# Designing a minibinder against a Thermanaerovibrio DUF2877 domain-containing protein

Target sequence: MRILGASSDLKSSTLRVREVHRRALNLEGPLGERYSLVTGPSMMGPRSALVDRLPVLPEGEMVKLEGGWDATYDPSLAGLRPRGRWRPLWLEWLELMDDPDLEVLRGPVRSGELMGLVGLGPGHTPAGDDLITGWLAARWTLGDLESTSRFLEGFDPGLTTWLGGDQMTWAARGFAWAPLKGLLSALSSSDPEGILDALGELEAVGHTSGRSCLVGLALGLEGAMEV

Starting binder sequence: SLRERQDREVKAIAKRVIQLLMRFGFQHDKNRRAGRPSRRARDREADLERQAEATLRKLFRKARAYRNPPALATGQRLQAHFKELR

The predicted pose of the binder on its target:
């Protein structure tokens, strides 16, 4: 295994293999914190290292990260200011993404209570958690730290998965995985092709994860839903 | 089913309108800020406007032919955004 680059927040640590996936290895630190080894730049996020190939290690095996890597991805959302002029047009786009796999989210979204989405849906990143992640990132970039702080204070991580909880926590603190940050960066610029490209990249993430995140991002930018 | 195909077709047309309006809006704003946009830049703006107009007309035509009230509502909102951009 060779580290090709790292997130700017990656720290030296001794970690335990917790989740083994085809293109990612999720590692647990001494305080239960998540680190990730990933094989693609589009998978970079907080506490992540880009590697040329994943080590073949079973769950429970120890991994030592010793530093000395180049920072190639900054997960921070600081300085991003999504512009609202184009928001109505891409909100129409999101309404046309009629995905039956997202139907489970409609009731809780209609209720307007964000916490009702925690843990909702199958898998390691439930669709409800993906929506919340997009929502929190949006509110954070708009300066609504009251809502993101209220989420962190009221959120029960026992109601969802380890990875889902980690993702929402980072977003509430103003940090995001590359596809979500990519879209927020594009919305902060004057580049329509960049926005369309970033939408496509995020929409393509996972089975439902990207689309759920897009719905949450749109709702958050619109000022919908409450914590 | 036929209804599902019609819904997908209408959504694809609306998606194309959105893409054209985003490109048009950015080119329009860019040309306005330049003060003296190049001929190529002006021609691109005009071409995007024509494509957006034609595609939006197609959206209304199909939404009516398929008796699709949500698509008509979407077309109306896209038309309003288009007017705002101009």
């Amino acid at each position: 295994m060779r580290i090709l680059g790292a997130s700017s927040d990656l720290k030296s640590s001794t970690l335990r293999v917790r989740e083994v996936h085809r293109r990612a290895l999720n590692l647990e630190g001494p305080l239960g914190e998540r680190y990730s080894l990933v094989t693609g730049p589009s998978m970079m996020g907080p506490r992540s290292a880009l590697v040329d190939r994943l080590p073949v290690l079973p769950e429970g095996e120890m991994v030592k990260l010793e530093g000395g890597w180049d920072a190639t991805y900054d997960p921070s959302l600081a300085g991003l200011r999504p512009r609202g002029r184009w928001r109505p047009l891409w909100l129409e786009w999101l309404e046309l993404m009629d995905d039956p796999d997202l139907e489970v989210l409609r009731g809780p979204v209609r209720s307007g209570e964000l916490m009702g989405l925690v843990g909702l849906g199958p898998g390691h990143t439930p669709a409800g958690d993906d929506l919340i992640t997009g929502w929190l990132a949006a509110r954070w970039t708009l300066g609504d730290l009251e809502s993101t702080s209220r989420f962190l204070e009221g959120f029960d991580p026992g109601l969802t998965t380890w990875l889902g909880g980690d993702q929402m926590t980072w977003a509430a603190r103003g940090f995001a995985w590359a596809p979500l940050k990519g879209l927020l960066s594009a919305l902060s610029s004057s580049d329509p092709e960049g926005i369309l490209d970033a939408l496509g990249e995020l929409e393509a993430v996972g089975h439902t994860s990207g689309r759920s995140c897009l719905v949450g991002l749109a709702l958050g930018l619109e000022g919908a839903m409450e914590v | 089913s036929l209804r599902e195909r019609q819904d997908r077709e209408v959504k694809a047309i609306a998606k194309r309108v959105i893409q054209l309006l985003m490109r048009f809006g950015f080119q329009h704003d860019k040309n306005r800020r330049a003060g003296r946009p190049s001929r190529r830049a002006r021609d691109r703006e005009a071409d995007l406007e024509r494509q957006a107009e034609a595609t939006l007309r197609k959206l209304f035509r199909k939404a009516r032919a398929y008796r699709n009230p949500p698509a008509l509502a979407t077309g109306q909102r896209l038309q309003a955004h288009f007017k705002e951009l101009r």

Every structure and every effect on binding described here comes from computation, not from experiment.

## Contacts along binder helices 1 and 3

Are R23H and F26L, in helix 1, bad news for binding?

Result: Yes, predicted binding weakens. Binder His23 still lies against target Glu193 but lacks the salt bridge that arginine makes. Binder Phe26 reaches target Trp86, Ser190, Pro192 and Ile195, whereas the smaller leucine keeps only Pro192. Either loss could be responsible, and the starting design remains the parent sequence.

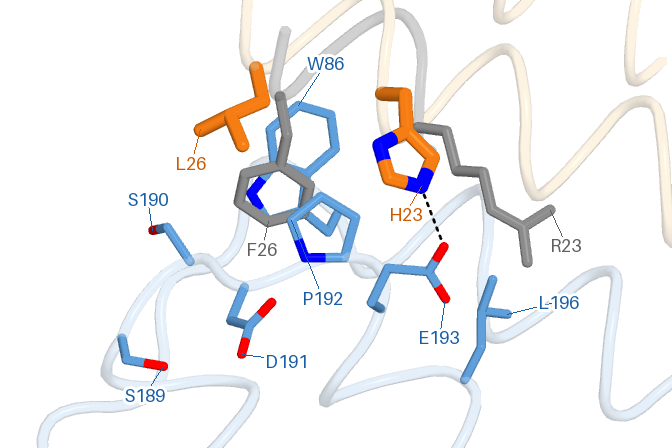
R23H and F26L near target Trp86, Pro192 and Glu193, with old side chains in gray, new ones in orange and target residues in blue. Each close-up shows one of several predicted models, with close polar atoms joined by dashes; the text follows the consensus of the predictions, so the two can differ.

Should we worry that A71M and H81F, in helix 3, might wreck binding?

Result: No, they are expected to enhance it. Binder Ala71 has no steady contact, but the longer methionine reaches target Leu96. Binder Phe81 rests on target Pro88 and Leu89 just as histidine does, and its nonpolar ring may suit them better. The shares of the two mutations cannot be separated, and both enter the parent sequence.

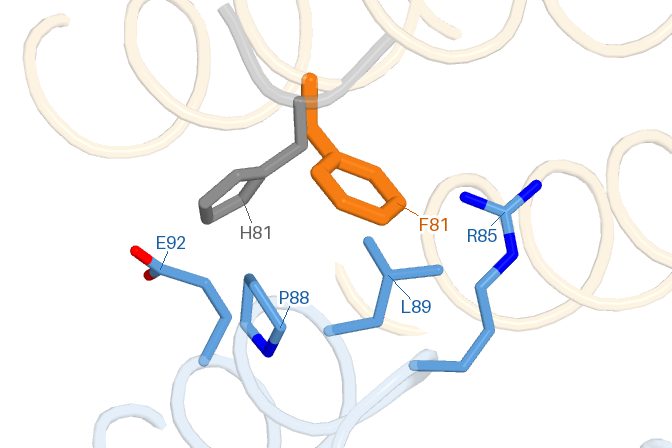
H81F beside target Pro88 and Leu89.

Would R23I in helix 1 with R77Y in helix 3 count as affinity maturation?

Result: No, predicted affinity erodes sharply. Binder Ile23 trades the salt bridge to target Glu193 for nonpolar contact with Pro192, Ile195 and Leu196. Binder Tyr77 still touches target Glu92 but cannot pair with its charge as arginine does. New links from binder Arg44 to target Glu193 and from binder Thr74 to target Glu92 apparently fail to compensate.

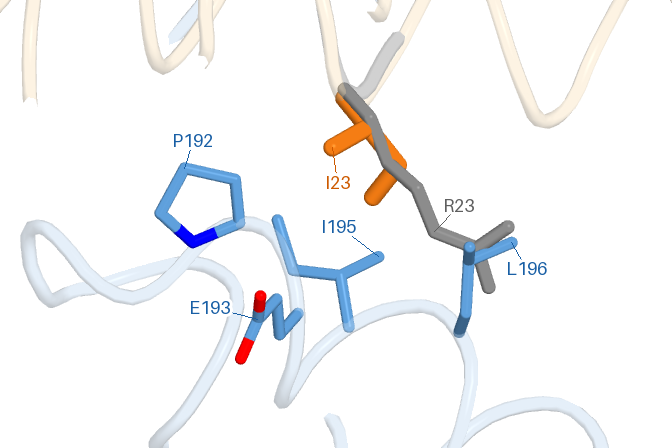
R23I near target Pro192, Glu193, Ile195 and Leu196, with the old binder laid onto the new pose.

## Helix 1 and the target's nonpolar surface

What is the verdict on L21G and M22E?

Result: Strongly unfavourable for predicted binding, and the variant cannot be placed reliably on the target. In the parent sequence, Leu21 touches target Leu89, while Met22 sits among target Trp86, Leu89, Trp90, Ile195 and Leu196. Glycine removes a side chain and tends to loosen a helix, and glutamate would put a charge in oily surroundings.

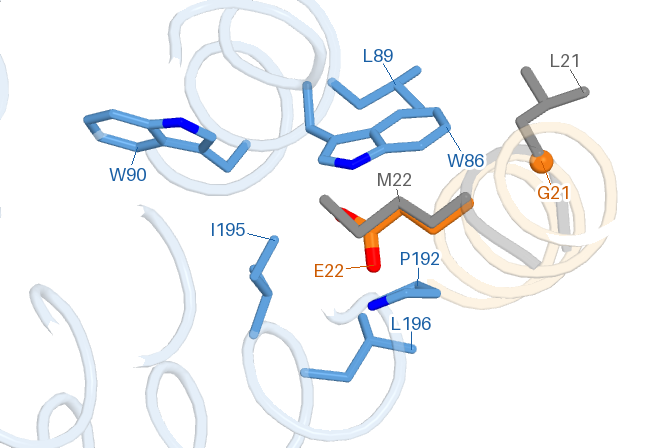
L21G and M22E near target Trp86, Leu89 and Trp90, with the variant laid onto the earlier design's pose.

Does M22F, paired with F81L in helix 3, help or hurt?

Result: It hurts badly in the model. Binder Phe22 meets the same nonpolar target residues as methionine, and binder Leu81 keeps target Pro88 and Leu89. The contacts do not explain the drop, although leucine offers a smaller surface than the ring it replaces.

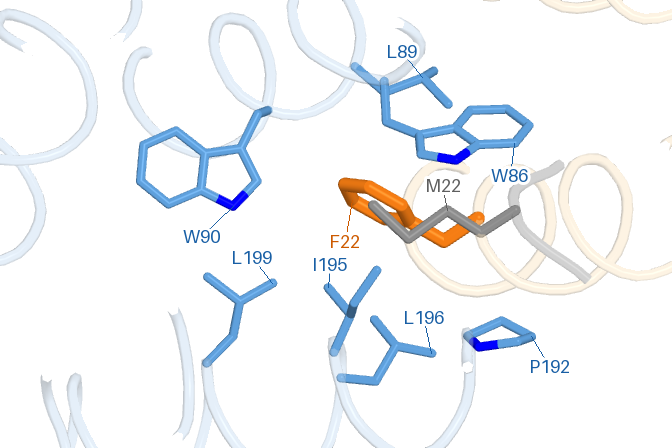
M22F among target Trp86, Leu89, Trp90, Ile195 and Leu196.

Does the combination of K15V and M22F spell trouble for binding?

Result: Yes, binding is predicted to be much weaker. Binder Lys15 lies along target Trp93 and Leu96 and forms a salt bridge with Glu203, but the short, uncharged valine retains only Leu96. Binder Phe22 gains target Leu199 while losing Trp90 and Ile195, and binder Lys11 loses its bridge to target Asp98. The missing charge pairs may matter, but neither mutation is tested alone.

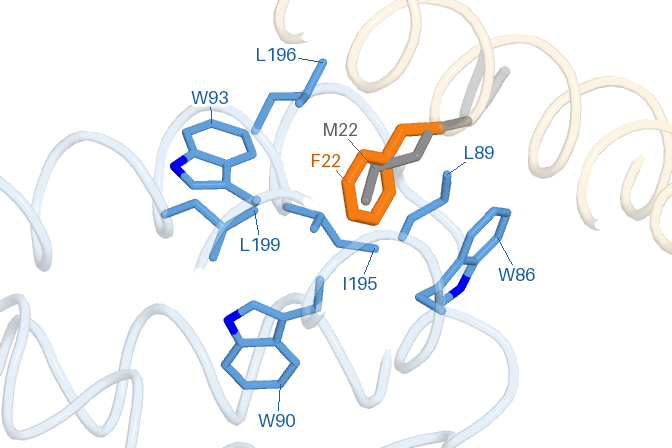
M22F near target Trp86, Leu89, Leu196 and Leu199.

Is there reason for concern about K11Y and M22N?

Result: Yes, modelled binding worsens greatly, and no dependable complex emerges. Tyrosine cannot reproduce the salt bridge from binder Lys11 to target Asp98. Asparagine is shorter and more polar than binder Met22, so it is probably a poor match for the target's tryptophans and leucines.

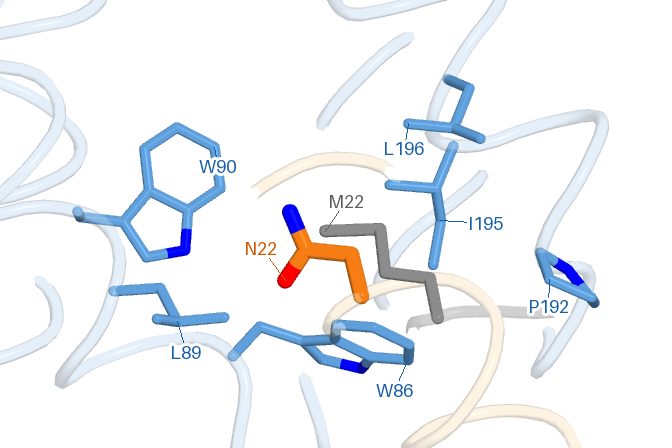
M22N with target Trp86, Leu89, Trp90, Ile195 and Leu196.

Do I18L and F26L mature the binder's affinity?

Result: No, computed affinity falls steeply, and the binder's position becomes uncertain. In the parent sequence, Ile18 fits against target Leu89, Glu92 and Trp93, and Phe26 against target Trp86 and Pro192. Both replacements are nonpolar, so shape is the likelier problem: one shifts a branch point and the other removes a ring.

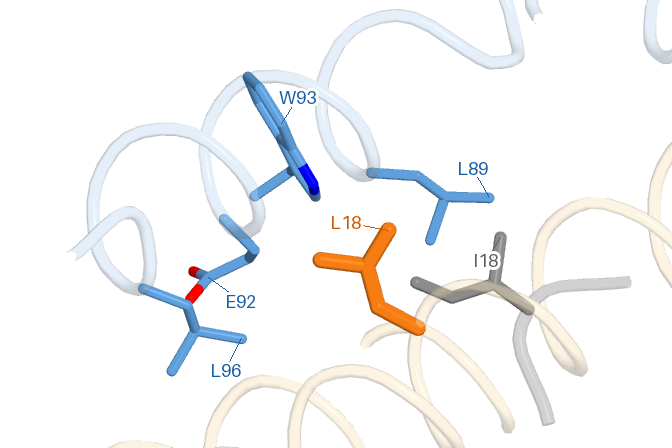
I18L beside target Leu89, Glu92, Trp93 and Leu96.

## Charged partners and the patch around target Pro88

How should we judge R23D with D29V, both in helix 1?

Result: Very unfavourable in the prediction, with no trustworthy binding arrangement. Binder Arg23 pairs with target Glu193, which aspartate would be expected to repel. Binder Asp29 pairs with Arg85 in a target loop, and valine offers neither a charge nor a side-chain hydrogen bond in exchange.

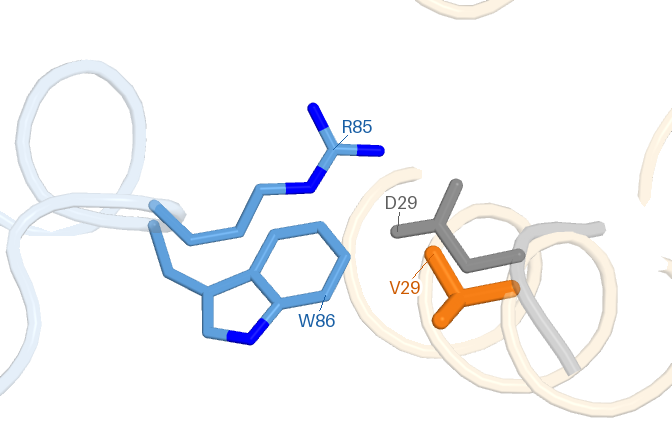
D29V near target Arg85 and Trp86, with the variant laid onto the earlier design's pose.

Do M71W and F81I, in helix 3, help or hurt?

Result: They hurt predicted binding considerably. Binder Trp71 keeps methionine's contact with target Leu96, and binder Ile81 keeps phenylalanine's contacts with target Pro88 and Leu89. Elsewhere, binder Met22 loses target Trp86, and binder Lys11 exchanges its bridge to target Asp98 for a hydrogen bond to the Leu96 backbone. The new shapes may seat the binder less well despite touching the same partners.

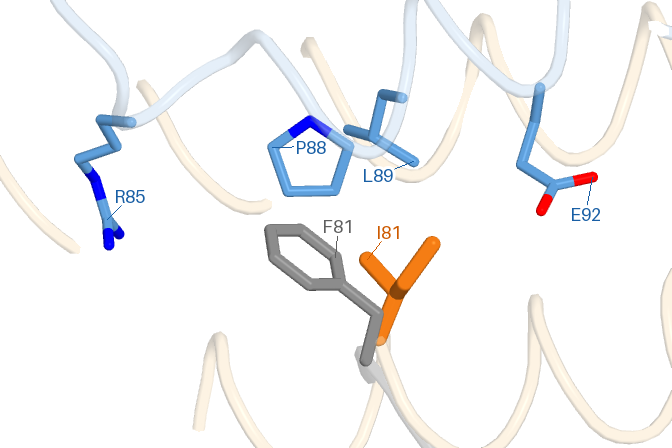
F81I beside target Pro88 and Leu89.

## The surface around target Trp86 and Leu89

Are Q19E and M22F, in helix 1, bad news for the binder?

Result: No, they are very good news for predicted binding, and both join the parent sequence. Binder Glu19 keeps glutamine's contacts with target Trp93 and Leu196. Binder Phe22 retains all of methionine's partners and adds target Pro192 and Leu199, while binder Phe81 and Leu85 both reach target Trp86. The gain comes even though binder Arg23 loses its bridge to target Glu193.

Fuller packing is a plausible reason. However, M22F fares poorly alongside F81L or K15V, so its value may depend on the other positions, and Q19E may contribute in a way the contacts do not reveal.

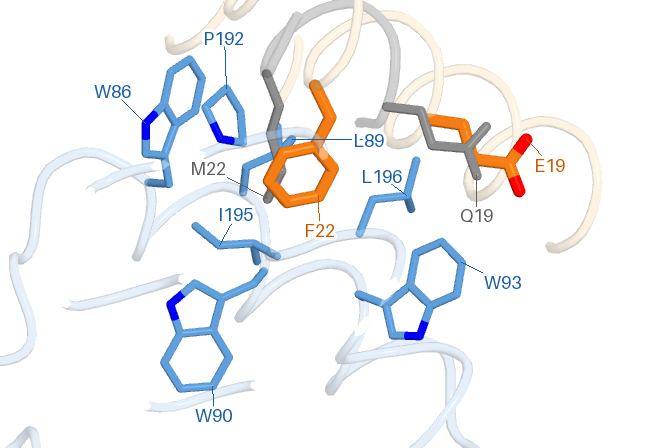
Q19E and M22F among target Trp86, Leu89, Trp90, Trp93 and Leu196.

Should R77H and F81I, in helix 3, make us uneasy?

Result: Yes, binding is expected to worsen markedly. Binder His77 replaces a salt bridge to target Glu92 with a hydrogen bond. Binder Ile81 holds target Pro88 and Leu89 but misses Trp86, which phenylalanine reaches, and binder Phe22 loses target Pro192. The bridge from binder Arg23 to target Glu193 returns without rescuing the variant.

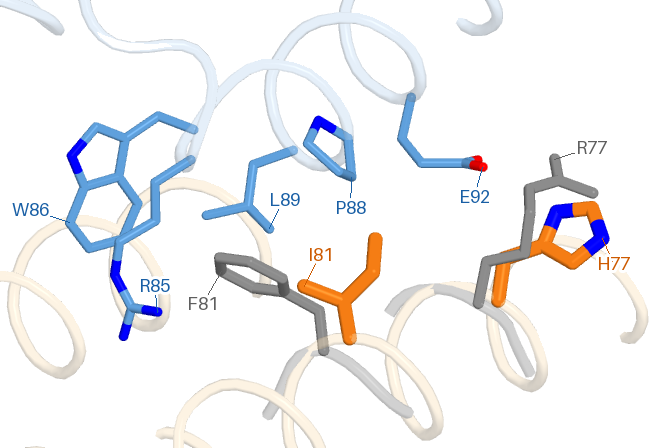
R77H and F81I near target Trp86, Pro88, Leu89 and Glu92.

Would A14F in helix 1 and F81W in helix 3 be considered affinity-maturing?

Result: No, modelled affinity drops heavily. Binder Phe14 adds target Glu92 and Trp93 to alanine's contact with Leu96, but neighbouring binder residues Lys15, Ile18 and Glu19 each give up a contact in that area. Binder Trp81 loses target Trp86 and Pro88, keeping only Leu89. The extra bulk may displace packing that already fits.

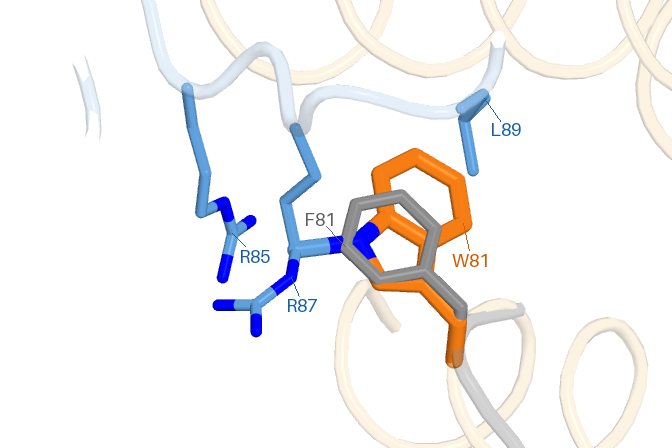
F81W near target Arg85, Arg87 and Leu89, with the old binder laid onto the new pose.

What is the verdict on F22M in helix 1 with F81L in helix 3?

Result: Unfavourable, with much weaker predicted binding. Binder Met22 keeps only target Leu89, Ile195 and Leu196 from the broad patch that phenylalanine covers. Binder positions 22, 81 and 85 all lose target Trp86, and although binder Phe26 picks it up, the two rings appear hard to replace together.

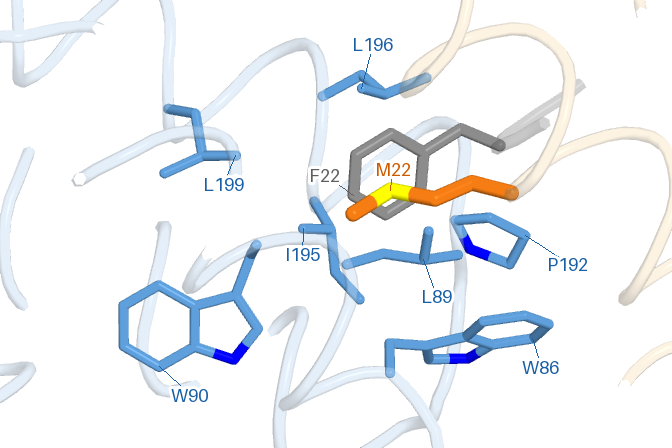
F22M among target Trp86, Leu89, Trp90, Ile195 and Leu196.

Does F22M help or hurt when combined with L85Q in helix 3?

Result: The pair hurts computed binding severely. Binder Met22 no longer reaches phenylalanine's target partners Trp86, Pro192 and Leu199. Binder Leu85 rests on target Trp86, whereas the polar glutamine only grazes it, and binder Phe81 loses that contact too. Thinner nonpolar cover around this tryptophan is again a likely cause.

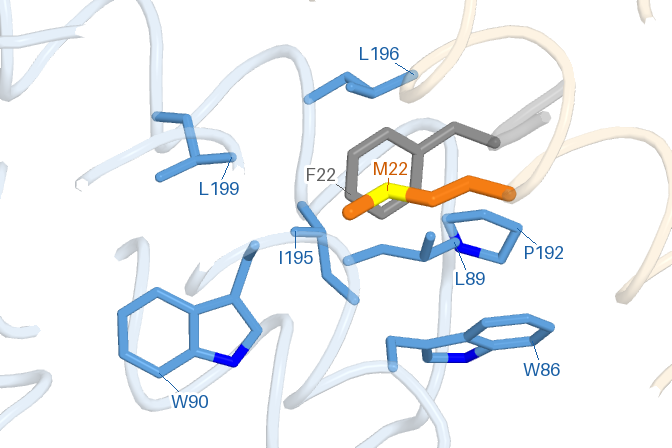
F22M near target Trp86, Pro192 and Leu199.

## Polar edges of the interface

Are E19A in helix 1 and L78K in helix 3 bad news for binding?

Result: Yes, predicted binding is far poorer, and the model finds no convincing placement. Alanine removes most of the side chain that binder Glu19 lays against target Trp93 and Leu196. Binder Leu78 touches target Glu92, so lysine might seem a natural partner, but nothing shows such a salt bridge forming. Either mutation could be at fault.

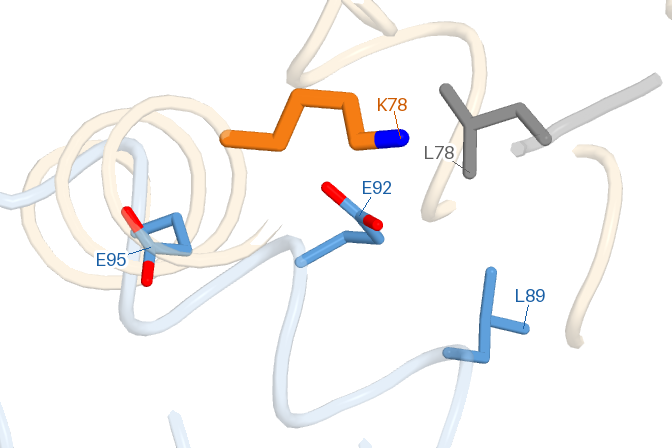
L78K near target Leu89, Glu92 and Glu95, with the variant laid onto the earlier design's pose.

Need we worry about R23W and D29R, in helix 1?

Result: Yes, binding is predicted to suffer greatly, and the arrangement of the complex is in doubt. Binder Arg23 only brushes target Glu193 and Leu196 in the parent sequence, and a bulky tryptophan may not fit there. Arginine at binder position 29 would replace aspartate's attraction to target Arg85 with likely repulsion.

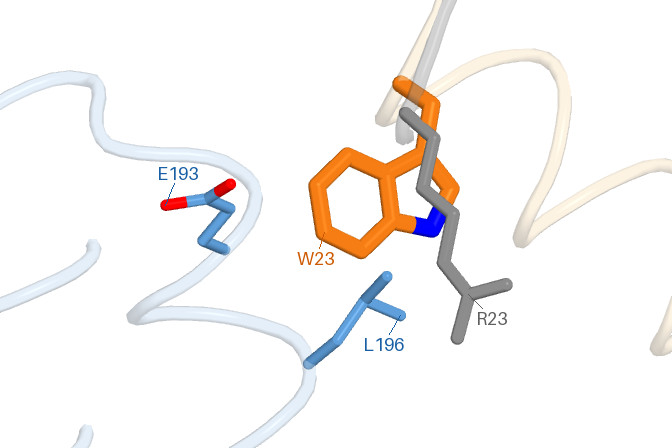
R23W beside target Glu193 and Leu196.

Do D29Q in helix 1 and T74R in helix 3 amount to affinity maturation?

Result: Yes, predicted affinity improves, and both are kept. Binder Thr74 hardly reaches target Glu92, whereas arginine lies against Glu92 and Leu96 and forms salt bridges with Glu92 and Glu95. Binder Gln29 gives up aspartate's bridge to target Arg85 for a hydrogen bond to the Ser190 backbone.

Binder Ala14 and Met71 lose target Leu96, but binder Lys11 gains it, and binder Arg23 regains its bridge to target Glu193. A long positive side chain plausibly suits the acidic patch, though the credit belongs to the pair.

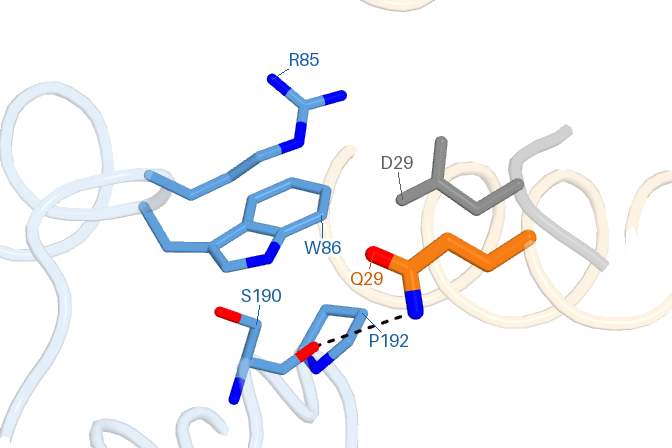
D29Q near target Arg85, Trp86, Ser190 and Pro192.

## The interface as a whole

The best design carries Q19E, M22F, D29Q, A71M, T74R and H81F. It is predicted to bind far better than the starting design, with a confidently modelled interface.

Final binder sequence: SLRERQDREVKAIAKRVIELLFRFGFQHQKNRRAGRPSRRARDREADLERQAEATLRKLFRKARAYRNPPMLARGQRLQAFFKELR

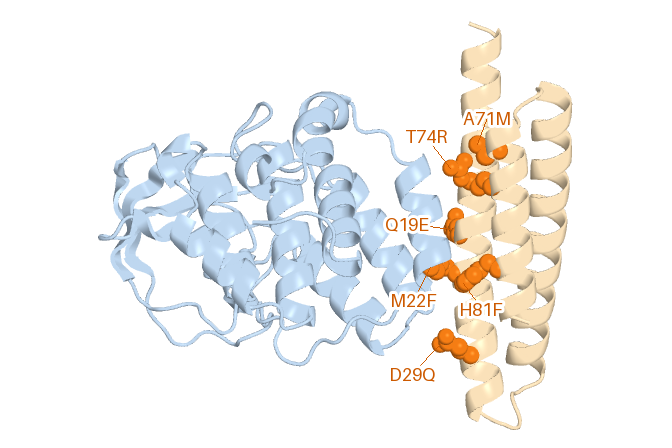
The final complex, with the target in pale blue, the binder in pale orange and side chains that differ from the start as orange spheres.

The predictions favour a closely fitted nonpolar centre. Binder Phe22 spans the target's patch from Trp86, Leu89 and Trp90 to Ile195, Leu196 and Leu199. Binder Phe81 covers target Trp86, Pro88 and Leu89, with support from binder Ile18, Leu21 and Leu85. The favoured design also retains the ring of binder Phe26 and the length of binder Glu19, which reaches target Leu196.

Around that centre, the predictions favour long positive side chains facing the target's acids: binder Lys11 with target Asp98, Lys15 with Glu203, Arg23 with Glu193, Arg74 with Glu92 and Glu95, and Arg77 with Glu92. At binder position 29, a neutral hydrogen-bonding side chain can take the place of a salt bridge.

They disfavour variants with polar residues at binder position 22, leucine, isoleucine or tryptophan in place of Phe81, large rings at 14 or 71, or charges matching those of nearby target residues. Because every variant changes two positions, these preferences are inferences from combinations.